# Review of an antibody Fv designed against a Corallococcus HEAT repeat protein

The starting design was an antibody Fv, with a heavy chain (HC) and a light chain (LC), set against a HEAT repeat domain-containing protein from an unclassified Corallococcus, possibly just one domain of it. All structures and binding effects here were computed, and none was measured.

Target sequence: MEALASSDNNRIRDALVRWALSSEDWRPVQAECLRLLAHPDAGLRGVAAISLSHLARIHRTLDRKEVTEALQALASDPEMGGQAEMALDDIRLFIPTATAE

Starting design: VH: EVQLVESGPALVKPTQTLTLTCSFSGFSLSELYVGDSWIRQPPGKALEWLALIVLSKFRTYITYSSSLKTRLTISKDTSKSQVVLTMTNMDPVDTATYYCARSSGTEDEYIGAFELWGRGTLVTVSS VL: QPVLTQPPSASGTPGQRVTISCSGSSSNFGGQLISWYQQVPGTAPKLLIYGNNQRPSGVPDRFSGSKSATSASLAISGLQSEDEADYYCAAAPHRNNEDWVFGGGTKLTVL

Modelled complex:
């Protein structure tokens, strides 16, 4: 948590991945990932997408519509579009569509 | 629309390997994000999940029952419209009706449930 | 290994509402998606409820599902004689376990 407040992008990337892999509550991790998907640093955008994949695999739920829309916006990113597409694939693989509707 | 049919031997001797095939027929829109499982039911007893295979754009995701995983192998051949289960070292306690099931939902979506079931095939393991 | 506990039997008379419970032994039960299946003796199971409370097309609205952090319920209103069957709950995989798990089943008798 404290590393997520750092101005050092390398520390932020490492902290986010550890948090996504270890947190029992996906909601605050998802919120930080969504914030970082628009970050100027491509490395942070990429790790945010990877971390959303971890949440999908581990928890088998998240806010599918909101997360999917954010990743679809990233899919046109010339640097991180591939990471976004892999995260979208993982969400479809691990998160059933029987939520919220 | 899509129909599932199990096939394999009705009788197996202890220690032998069981191979079951689930064949799909009818229309299918896509095989991506379609969960194919094997589930068994001993006579008069509860359902027991055995294995799942799901194909995605970037992954083949396979899971096995944690208590049986050393004995199970699942594979899928989309060109033959088949899912195959192999179970080694059969024992009389493995006597059961074996079902294949699909969790396709609609429009290639995984619904987290077993929507379509085959009729089942009884496998008897007898010394 | 999570366990799903169902009462072994339940009964009701035509027209009544009957509930069948499904309780999980895992602390992660609250996050698991529950589905329900009807099995008429000698036939394959049929999906009644998925995603805790969703009915697939073709399942009458007198079947409904609900879920709390520690249990799930299948409710059958307007009970009919053809509802006499075995009923199973199942839990989808979750963080601490990748297994699908079925409950032990409930035999519903219509009196």
């Amino acid at each position: 948590m404290e590393a997520l407040a750092s101005s050092d992008n390398n520390r932020i990337r490492d902290a986010l991945v550890r948090w996504a892999l270890s947190s029992e509550d996906w909601r605050p991790v998802q919120a930080e990932c969504l914030r970082l998907l628009a970050h100027p640093d491509a490395g942070l955008r990429g790790v945010a997408a990877i971390s959303l994949s971890h949440l999908a695999r581990i928890h088998r739920t998240l806010d599918r519509k909101e997360v999917t829309e954010a990743l679809q916006a990233l899919a046109s990113d010339p640097e991180m579009g591939g990471q976004a597409e892999m995260a979208l694939d993982d969400i479809r693989l691990f998160i059933p569509t029987a939520t919220a509707e | 629309e899509v129909q599932l049919v199990e096939s394999g031997p009705a009788l197996v001797k202890p220690t032998q390997t069981l191979t079951l095939t689930c064949s799909f027929s009818g229309f299918s829109l896509s095989e991506l994000y379609v969960g194919d499982s094997w589930i068994r039911q001993p006579p008069g007893k509860a359902l027991e999940w055995l294995a799942l295979i799901v194909l995605s754009k970037f992954r083949t995701y396979i899971t096995y029952s944690s208590s049986l995983k050393t004995r199970l192998t699942i594979s899928k051949d989309t060109s033959k419209s088949q899912v195959v289960l192999t179970m080694t070292n059969m024992d009389p306690v493995d006597t059961a009706t074996y079902y294949c099931a699909r969790s396709s939902g609609t429009e290639d979506e995984y619904i987290g449930a077993f929507e379509l079931w085959g009729r089942g095939t009884l496998v008897t393991v007898s010394s | 290994q999570p366990v799903l506990t169902q009462p072994p039997s339940a009964s009701g008379t035509p027209g009544q509402r009957v509930t069948i419970s499904c309780s999980g032994s895992s602390s992660n039960f609250g996050g698991q998606l529950i589905s329900w299946y009807q099995q008429v003796p000698g036939t394959a199971p049929k999906l009644l409820i998925y995603g805790n409370n969703q009915r697939p097309s073709g399942v009458p609205d007198r079947f409904s599902g609900s879920k709390s952090a520690t249990s799930a319920s299948l409710a059958i209103s307007g009970l009919q004689s053809e509802d006499e069957a075995d009923y199973y709950c199942a839990a989808a995989p979750h963080r601490n376990n990748e297994d699908w798990v079925f409950g032990g089943g409930t035999k519903l008798t219509v009196l």

Numbering runs sequentially along each chain. Binder residues are marked HC or LC, and unmarked residues belong to the target.

The design sat mainly on the helical stretch from Glu85 to Phe94. Asp89 formed hydrogen bonds with HC Tyr33 in CDR-H1 and with HC Ser56 and the backbone of HC Lys57 and HC Phe58 in CDR-H2. HC Arg59 made a salt bridge with Asp90, while HC Val54 and HC Tyr61 helped cover Leu93. Along the following loop, HC Glu109 and HC Tyr110 of CDR-H3 met Thr97 and Pro96, LC Leu33 touched Pro96, and LC Tyr50 touched Ala98.

## LC P93Q

Against this target, the LC P93Q variant was a better predicted binder than the starting design. LC Pro93, in CDR-L3, had only grazed Arg60, and the glutamine made no lasting contact. The gains came in CDR-H3, where HC Glu109 acquired a salt bridge with Arg64 and rested against Arg92 and Pro96. HC Tyr33 lost its packing with Asp89, HC Ser56 with Leu93, and HC Tyr110 with Pro96. Removing the rigid proline may have let neighbouring loops settle differently. The substitution was carried forward.

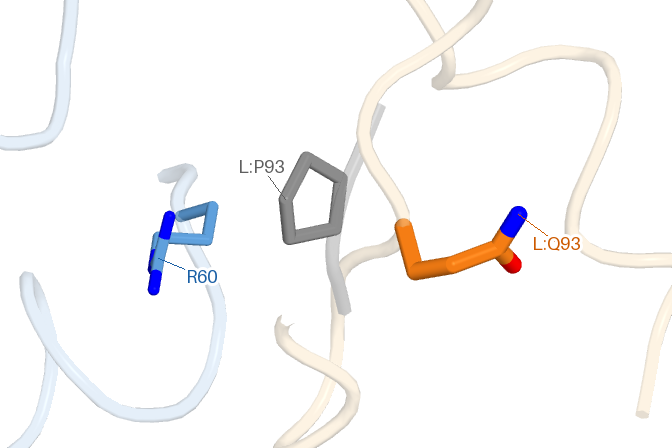
LC P93Q beside Arg60, with the old side chain in gray, the new one in orange and target residues in blue. In every panel, a dashed line is a polar contact in that particular model; some don't hold up in repeat predictions, and the text doesn't count them.

## HC Y33N and HC R59T

With HC Y33N and HC R59T, the modelled hold on the target loosened sharply, and the binder could not be placed reliably. HC Tyr33 had hydrogen-bonded to Asp89 and leaned on Arg92, while HC Arg59 had paired with Asp90 and touched Leu93. Both replacements are shorter, and threonine has no charge to offer an aspartate. Either could have caused the loss.

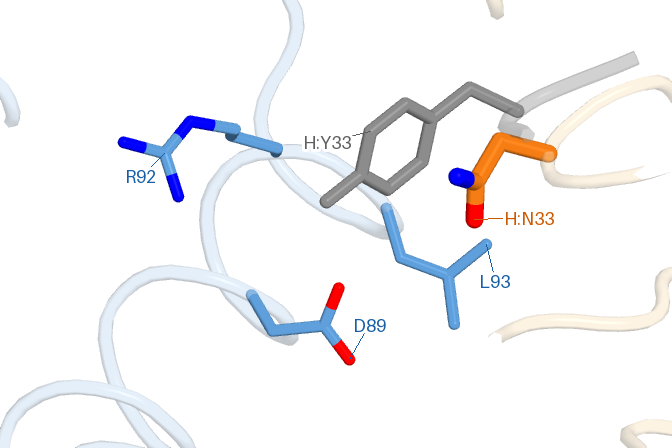
HC Y33N, overlaid on the earlier pose, with Asp89, Arg92 and Leu93.

## HC E109W and LC L33T

The predicted outcome of HC E109W with LC L33T was a large loss of engagement. HC Glu109 had tied Arg64 to the loop around Thr97, hydrogen-bonding to the latter's side chain and backbone. LC Leu33, in CDR-L1, by now lay against Thr99. No dependable pose emerged. A bulky, neutral tryptophan cannot keep the salt bridge, although the smaller threonine may also have mattered.

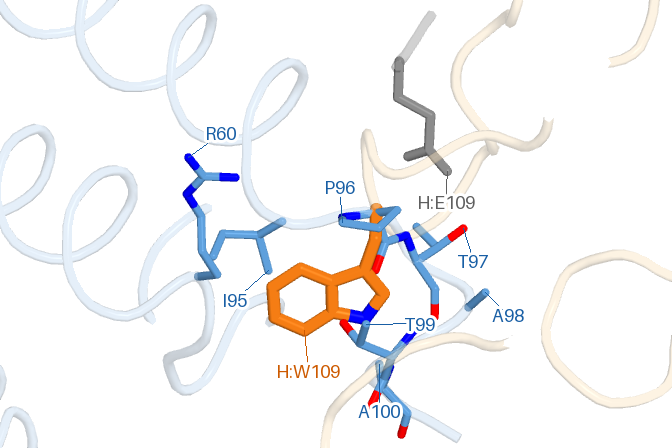
HC E109W, overlaid on the earlier pose, with Arg60 and the stretch from Ile95 to Ala100.

## HC Y33H and HC F58G

Carrying HC Y33H and HC F58G, the binder was predicted to bind far worse than the best design so far, and its placement became uncertain. HC Phe58 had lain across Glu85, Met86 and Asp89. Glycine removes that ring and makes the backbone that bonded to Asp89 more flexible, while histidine shortens the reach of HC position 33. This pair did not separate the effects.

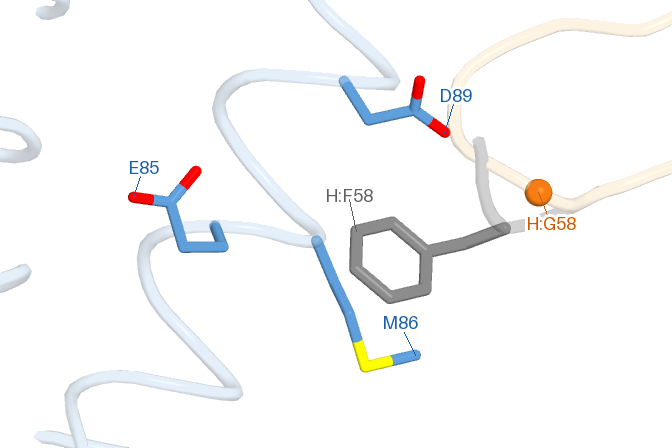
HC F58G, overlaid on the earlier pose, with Glu85, Met86 and Asp89.

## HC Y33M

The binder was altered by HC Y33M, and its computed grip was greatly loosened, leaving no trustworthy pose. Methionine might lie along Arg92, but it has neither a flat ring nor a hydroxyl for Asp89. Hydrophobic bulk alone was apparently insufficient.

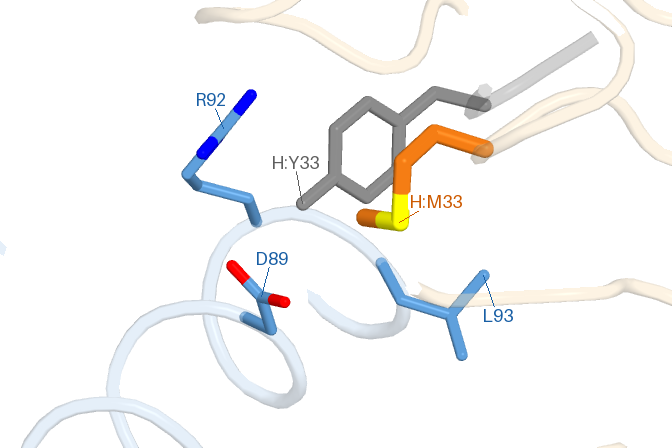
HC Y33M with Asp89, Arg92 and Leu93.

## LC N96R

The LC N96R variant was a far worse predicted binder than the best design so far. LC Asn96, in CDR-L3, had no stable contact to lose, and the variant could not be positioned convincingly, so contacts do not explain the result. A long, positive side chain may have been unwelcome near Arg57 and Arg60.

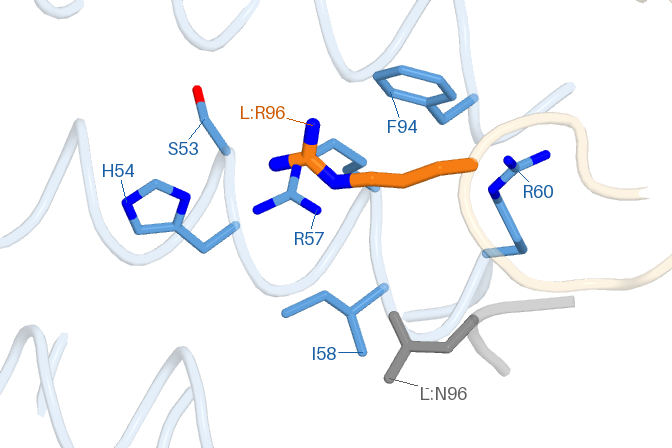
LC N96R, overlaid on the earlier pose, with Ser53, His54, Arg57, Ile58, Arg60 and Phe94.

## HC S56F

With HC S56F, the predicted hold loosened considerably, and the binding position was unresolved. The small hydroxyl of HC Ser56 had been part of the hydrogen-bond network around Asp89. Phenylalanine offers no such donor and probably crowded the carboxylate as well.

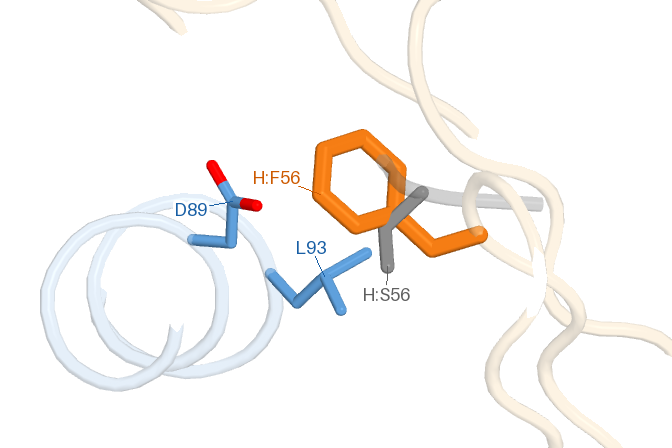
HC S56F with Asp89 and Leu93.

## HC Y33H

The outcome of HC Y33H alone was a large loss in modelled engagement, with no reliable placement. This substitution could therefore lower the prediction without HC F58G, whose own cost remained unknown. Histidine can donate a hydrogen bond, but its shorter side chain probably could not reach Asp89 while lying against Arg92.

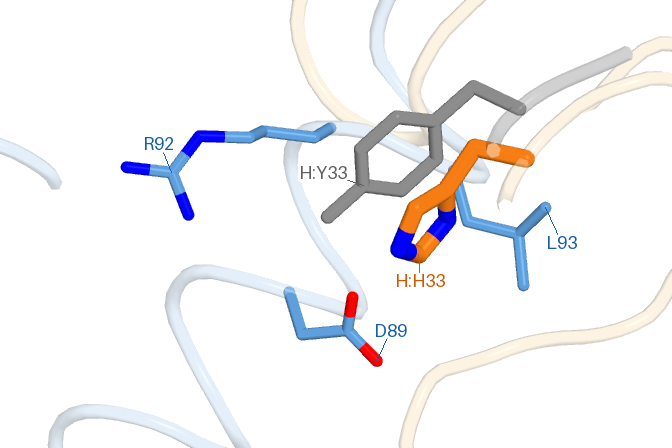
HC Y33H, overlaid on the earlier pose, with Asp89, Arg92 and Leu93.

## HC Y33W

Carrying HC Y33W, the binder was expected to bind far worse than the best design so far, and it found no well-defined pose. Tryptophan keeps an aromatic face and a donor, but it is wider and points that donor elsewhere. Together, the variants here suggested that Asp89 and Arg92 favored tyrosine's particular arrangement of ring and hydroxyl.

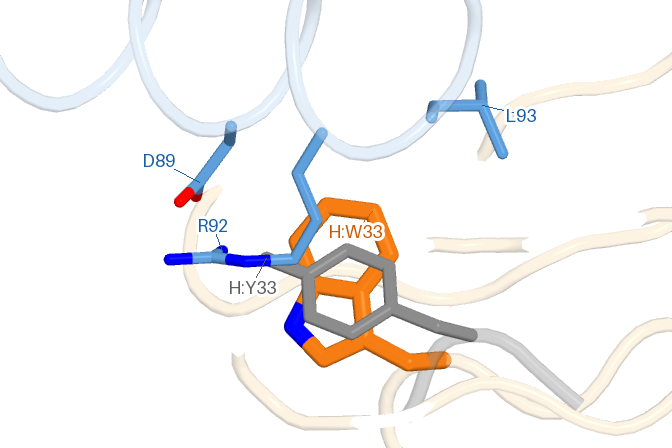
HC Y33W with Asp89, Arg92 and Leu93.

## LC H94S

The binder was altered by LC H94S, and its predicted grip stayed about as it was. LC His94, in CDR-L3, had rested against Arg60, whereas the serine rested against His59. One contact seems to have compensated for the other. The histidine was retained.

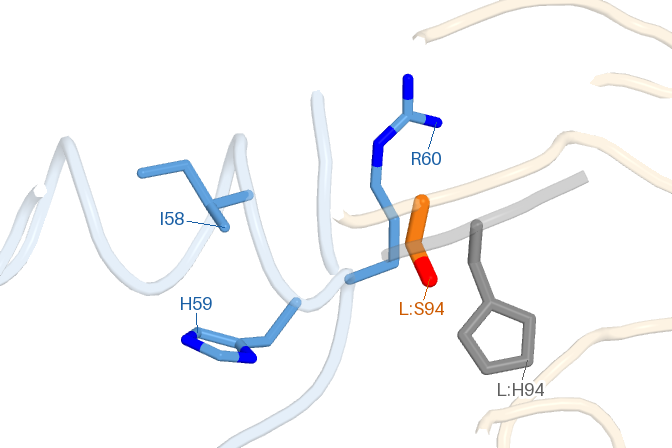
LC H94S with Ile58, His59 and Arg60.

## HC D108Q

The HC D108Q variant was a much poorer predicted binder than the best design so far, with no credible pose. HC Asp108 had only brushed Arg92, too little to explain such a drop. Glutamine is longer and uncharged, and may have disturbed the CDR-H3 shape that presented HC Glu109.

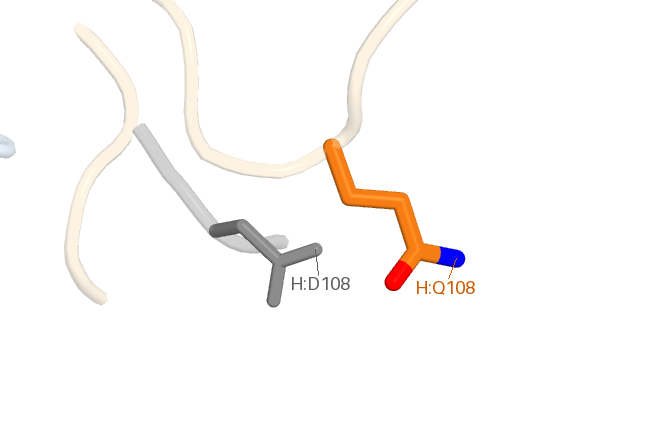
HC D108Q, overlaid on the earlier pose, with no target residue near enough to draw.

## HC Y61W

With HC Y61W, the computed hold loosened greatly, and the complex could not be modelled with confidence. HC Tyr61 had hydrogen-bonded to Arg60 while covering Leu93 and Phe94. Tryptophan suits a hydrophobic patch in principle, but it lacks the hydroxyl and may have fitted this one poorly.

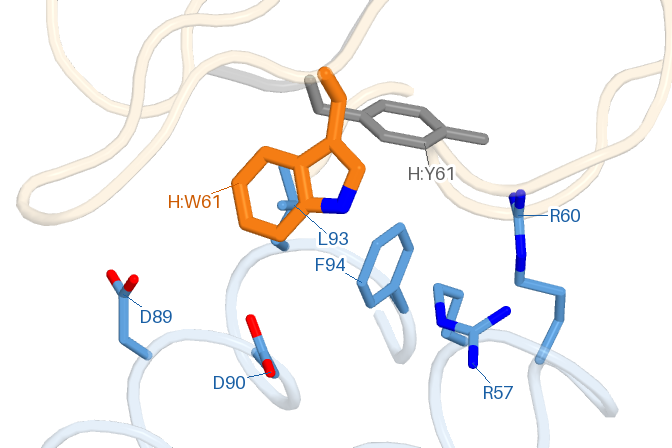
HC Y61W, overlaid on the earlier pose, with Arg57, Arg60, Asp89, Asp90, Leu93 and Phe94.

## HC S56G

The predicted outcome of HC S56G was a large loss of engagement, and the binder's position was left in doubt. Glycine cannot crowd Asp89, so bulk could not explain both substitutions here. What they shared was the missing hydroxyl, which pointed to the serine's hydrogen bond as important.

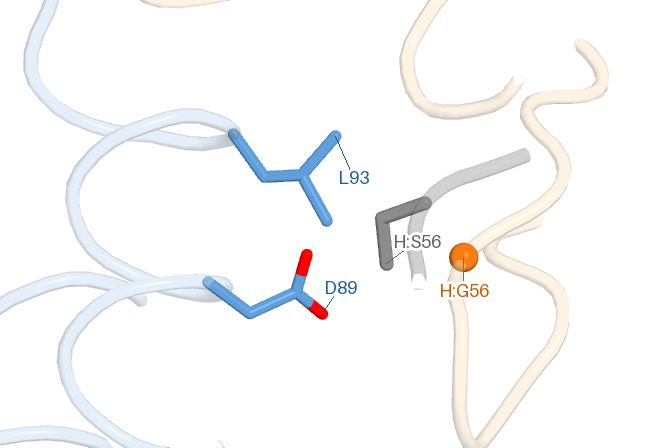
HC S56G, overlaid on the earlier pose, with Asp89 and Leu93.

## HC V54L and HC R59I

Carrying HC V54L and HC R59I, the binder was predicted to bind far worse than the best design so far, without a dependable pose. Both original residues had touched Leu93, and both replacements are hydrophobic, but isoleucine cannot form the salt bridge with Asp90. The larger leucine may also have crowded the site. As before, HC Arg59 was not changed alone, so its role remained an inference.

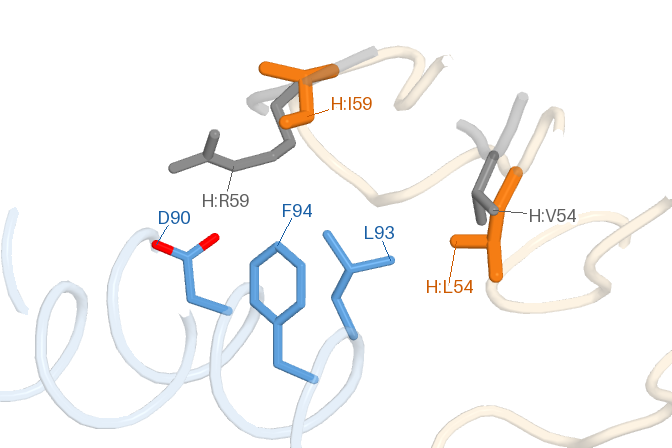
HC R59I and HC V54L with Asp90, Leu93 and Phe94.

## HC D108E

The binder was altered by HC D108E, and its modelled grip was much loosened, with no clear placement. Keeping the negative charge was therefore not enough. Glutamate and glutamine are both one carbon longer than aspartate, suggesting that the short side chain helped shape CDR-H3. Its marginal contact with Arg92 did not account for this sensitivity.

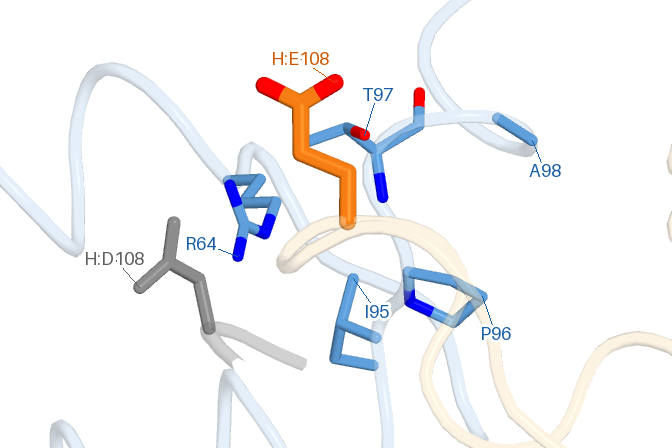
HC D108E, overlaid on the earlier pose, with Arg64 and the stretch from Ile95 to Ala98.

## LC N96D and LC E98D

The variant with LC N96D and LC E98D was a better predicted binder than the best design so far. LC Glu98 had scarcely reached Arg60, but the aspartate formed a salt bridge with it. LC His94 also gained a hydrogen bond to Arg60, while LC Arg95 lost a backbone hydrogen bond with Ile58. LC position 96 still made no lasting contact, though a negative charge may suit this basic patch. Neither substitution was tested alone, and both were carried forward.

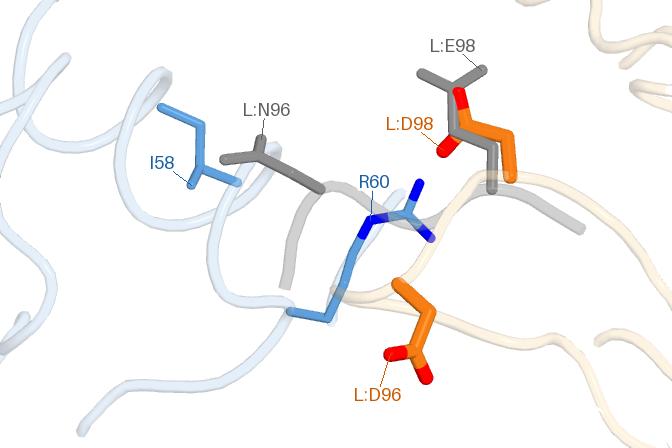
LC E98D and LC N96D with Ile58 and Arg60.

## HC G105I and LC R95A

With HC G105I and LC R95A, the predicted hold loosened sharply. LC Arg95 had lain against His59, a contact alanine did not keep. HC position 105 had no stable contact before or after, but HC Glu109 lost its Arg64 salt bridge and its packing with Arg92 and Pro96. HC Ser56 regained Leu93, and HC Tyr110 returned to Pro96 and Thr97, much as in the starting design. The branched isoleucine may have reshaped CDR-H3, though either substitution could have been responsible.

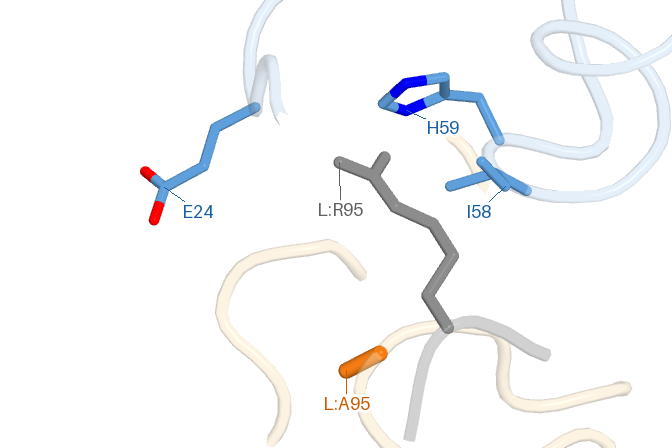
LC R95A with Glu24, Ile58 and His59.

## HC Y61A and LC D98Y

The outcome of HC Y61A with LC D98Y was a large loss in predicted engagement. The alanine still touched Leu93 but gave up Phe94 and the hydrogen bond to Arg60. The new tyrosine merely lay against Arg60, without a salt bridge. The binder shifted, and HC Glu109 lost its packing with Arg92 and Pro96 and its bond to the Thr97 backbone. Added packing by HC Ser56, HC Arg59 and HC Tyr110 did not compensate. Stripping polar partners from Arg60 probably contributed, but the substitutions could not be weighed separately.

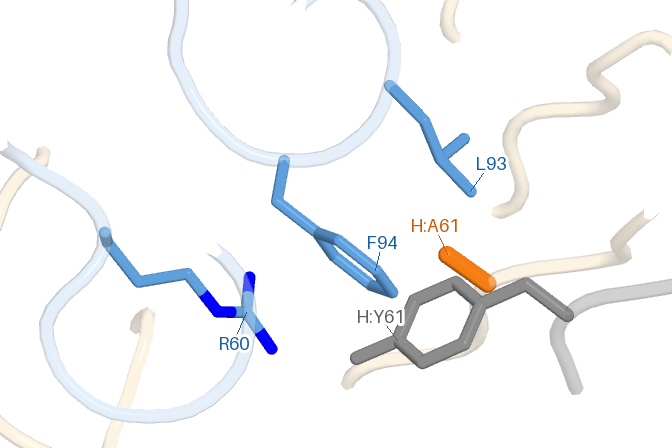
HC Y61A with Arg60, Leu93 and Phe94.

## What the target wants from a binder

The best design overall carried LC P93Q, LC N96D and LC E98D, all in CDR-L3. It was predicted to bind far better than the starting design, with moderate confidence in the modelled interface.

Final design: VH: EVQLVESGPALVKPTQTLTLTCSFSGFSLSELYVGDSWIRQPPGKALEWLALIVLSKFRTYITYSSSLKTRLTISKDTSKSQVVLTMTNMDPVDTATYYCARSSGTEDEYIGAFELWGRGTLVTVSS VL: QPVLTQPPSASGTPGQRVTISCSGSSSNFGGQLISWYQQVPGTAPKLLIYGNNQRPSGVPDRFSGSKSATSASLAISGLQSEDEADYYCAAAQHRDNDDWVFGGGTKLTVL

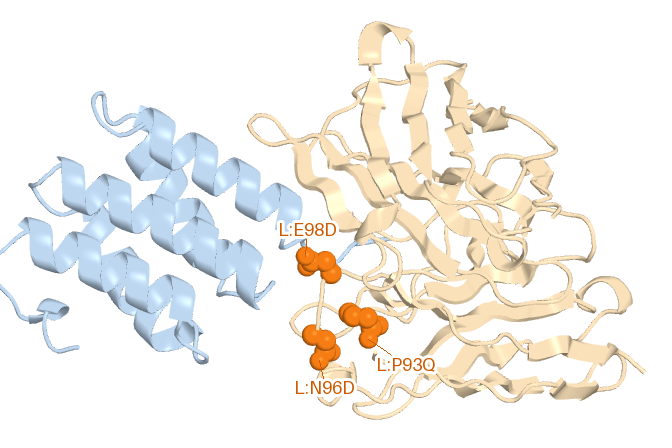
The whole final complex, with the target in pale blue, the binder in pale orange and side chains that differ from the start as orange spheres.

The predictions favored precisely placed hydroxyls around Asp89, from HC Tyr33 and HC Ser56, and the ring and hydroxyl of HC Tyr61 at Leu93, Phe94 and Arg60. They also favored a short aspartate at HC position 108, despite its minimal contact. Evidence from paired substitutions, which was less certain, supported an aromatic HC Phe58 over Glu85 and Met86, a compact HC Val54 at Leu93, and a positive HC Arg59 opposite Asp90.

The target's arginines were best met by acidic side chains, with HC Glu109 at Arg64 and LC Asp98 at Arg60. CDR-L3 offered the room for change, and LC position 94 tolerated histidine or serine. The predictions argued against removing the hydroxyls, enlarging the closely fitted aromatics, lengthening HC Asp108, giving up the salt bridges, or placing arginine at LC position 96 beside an already basic surface.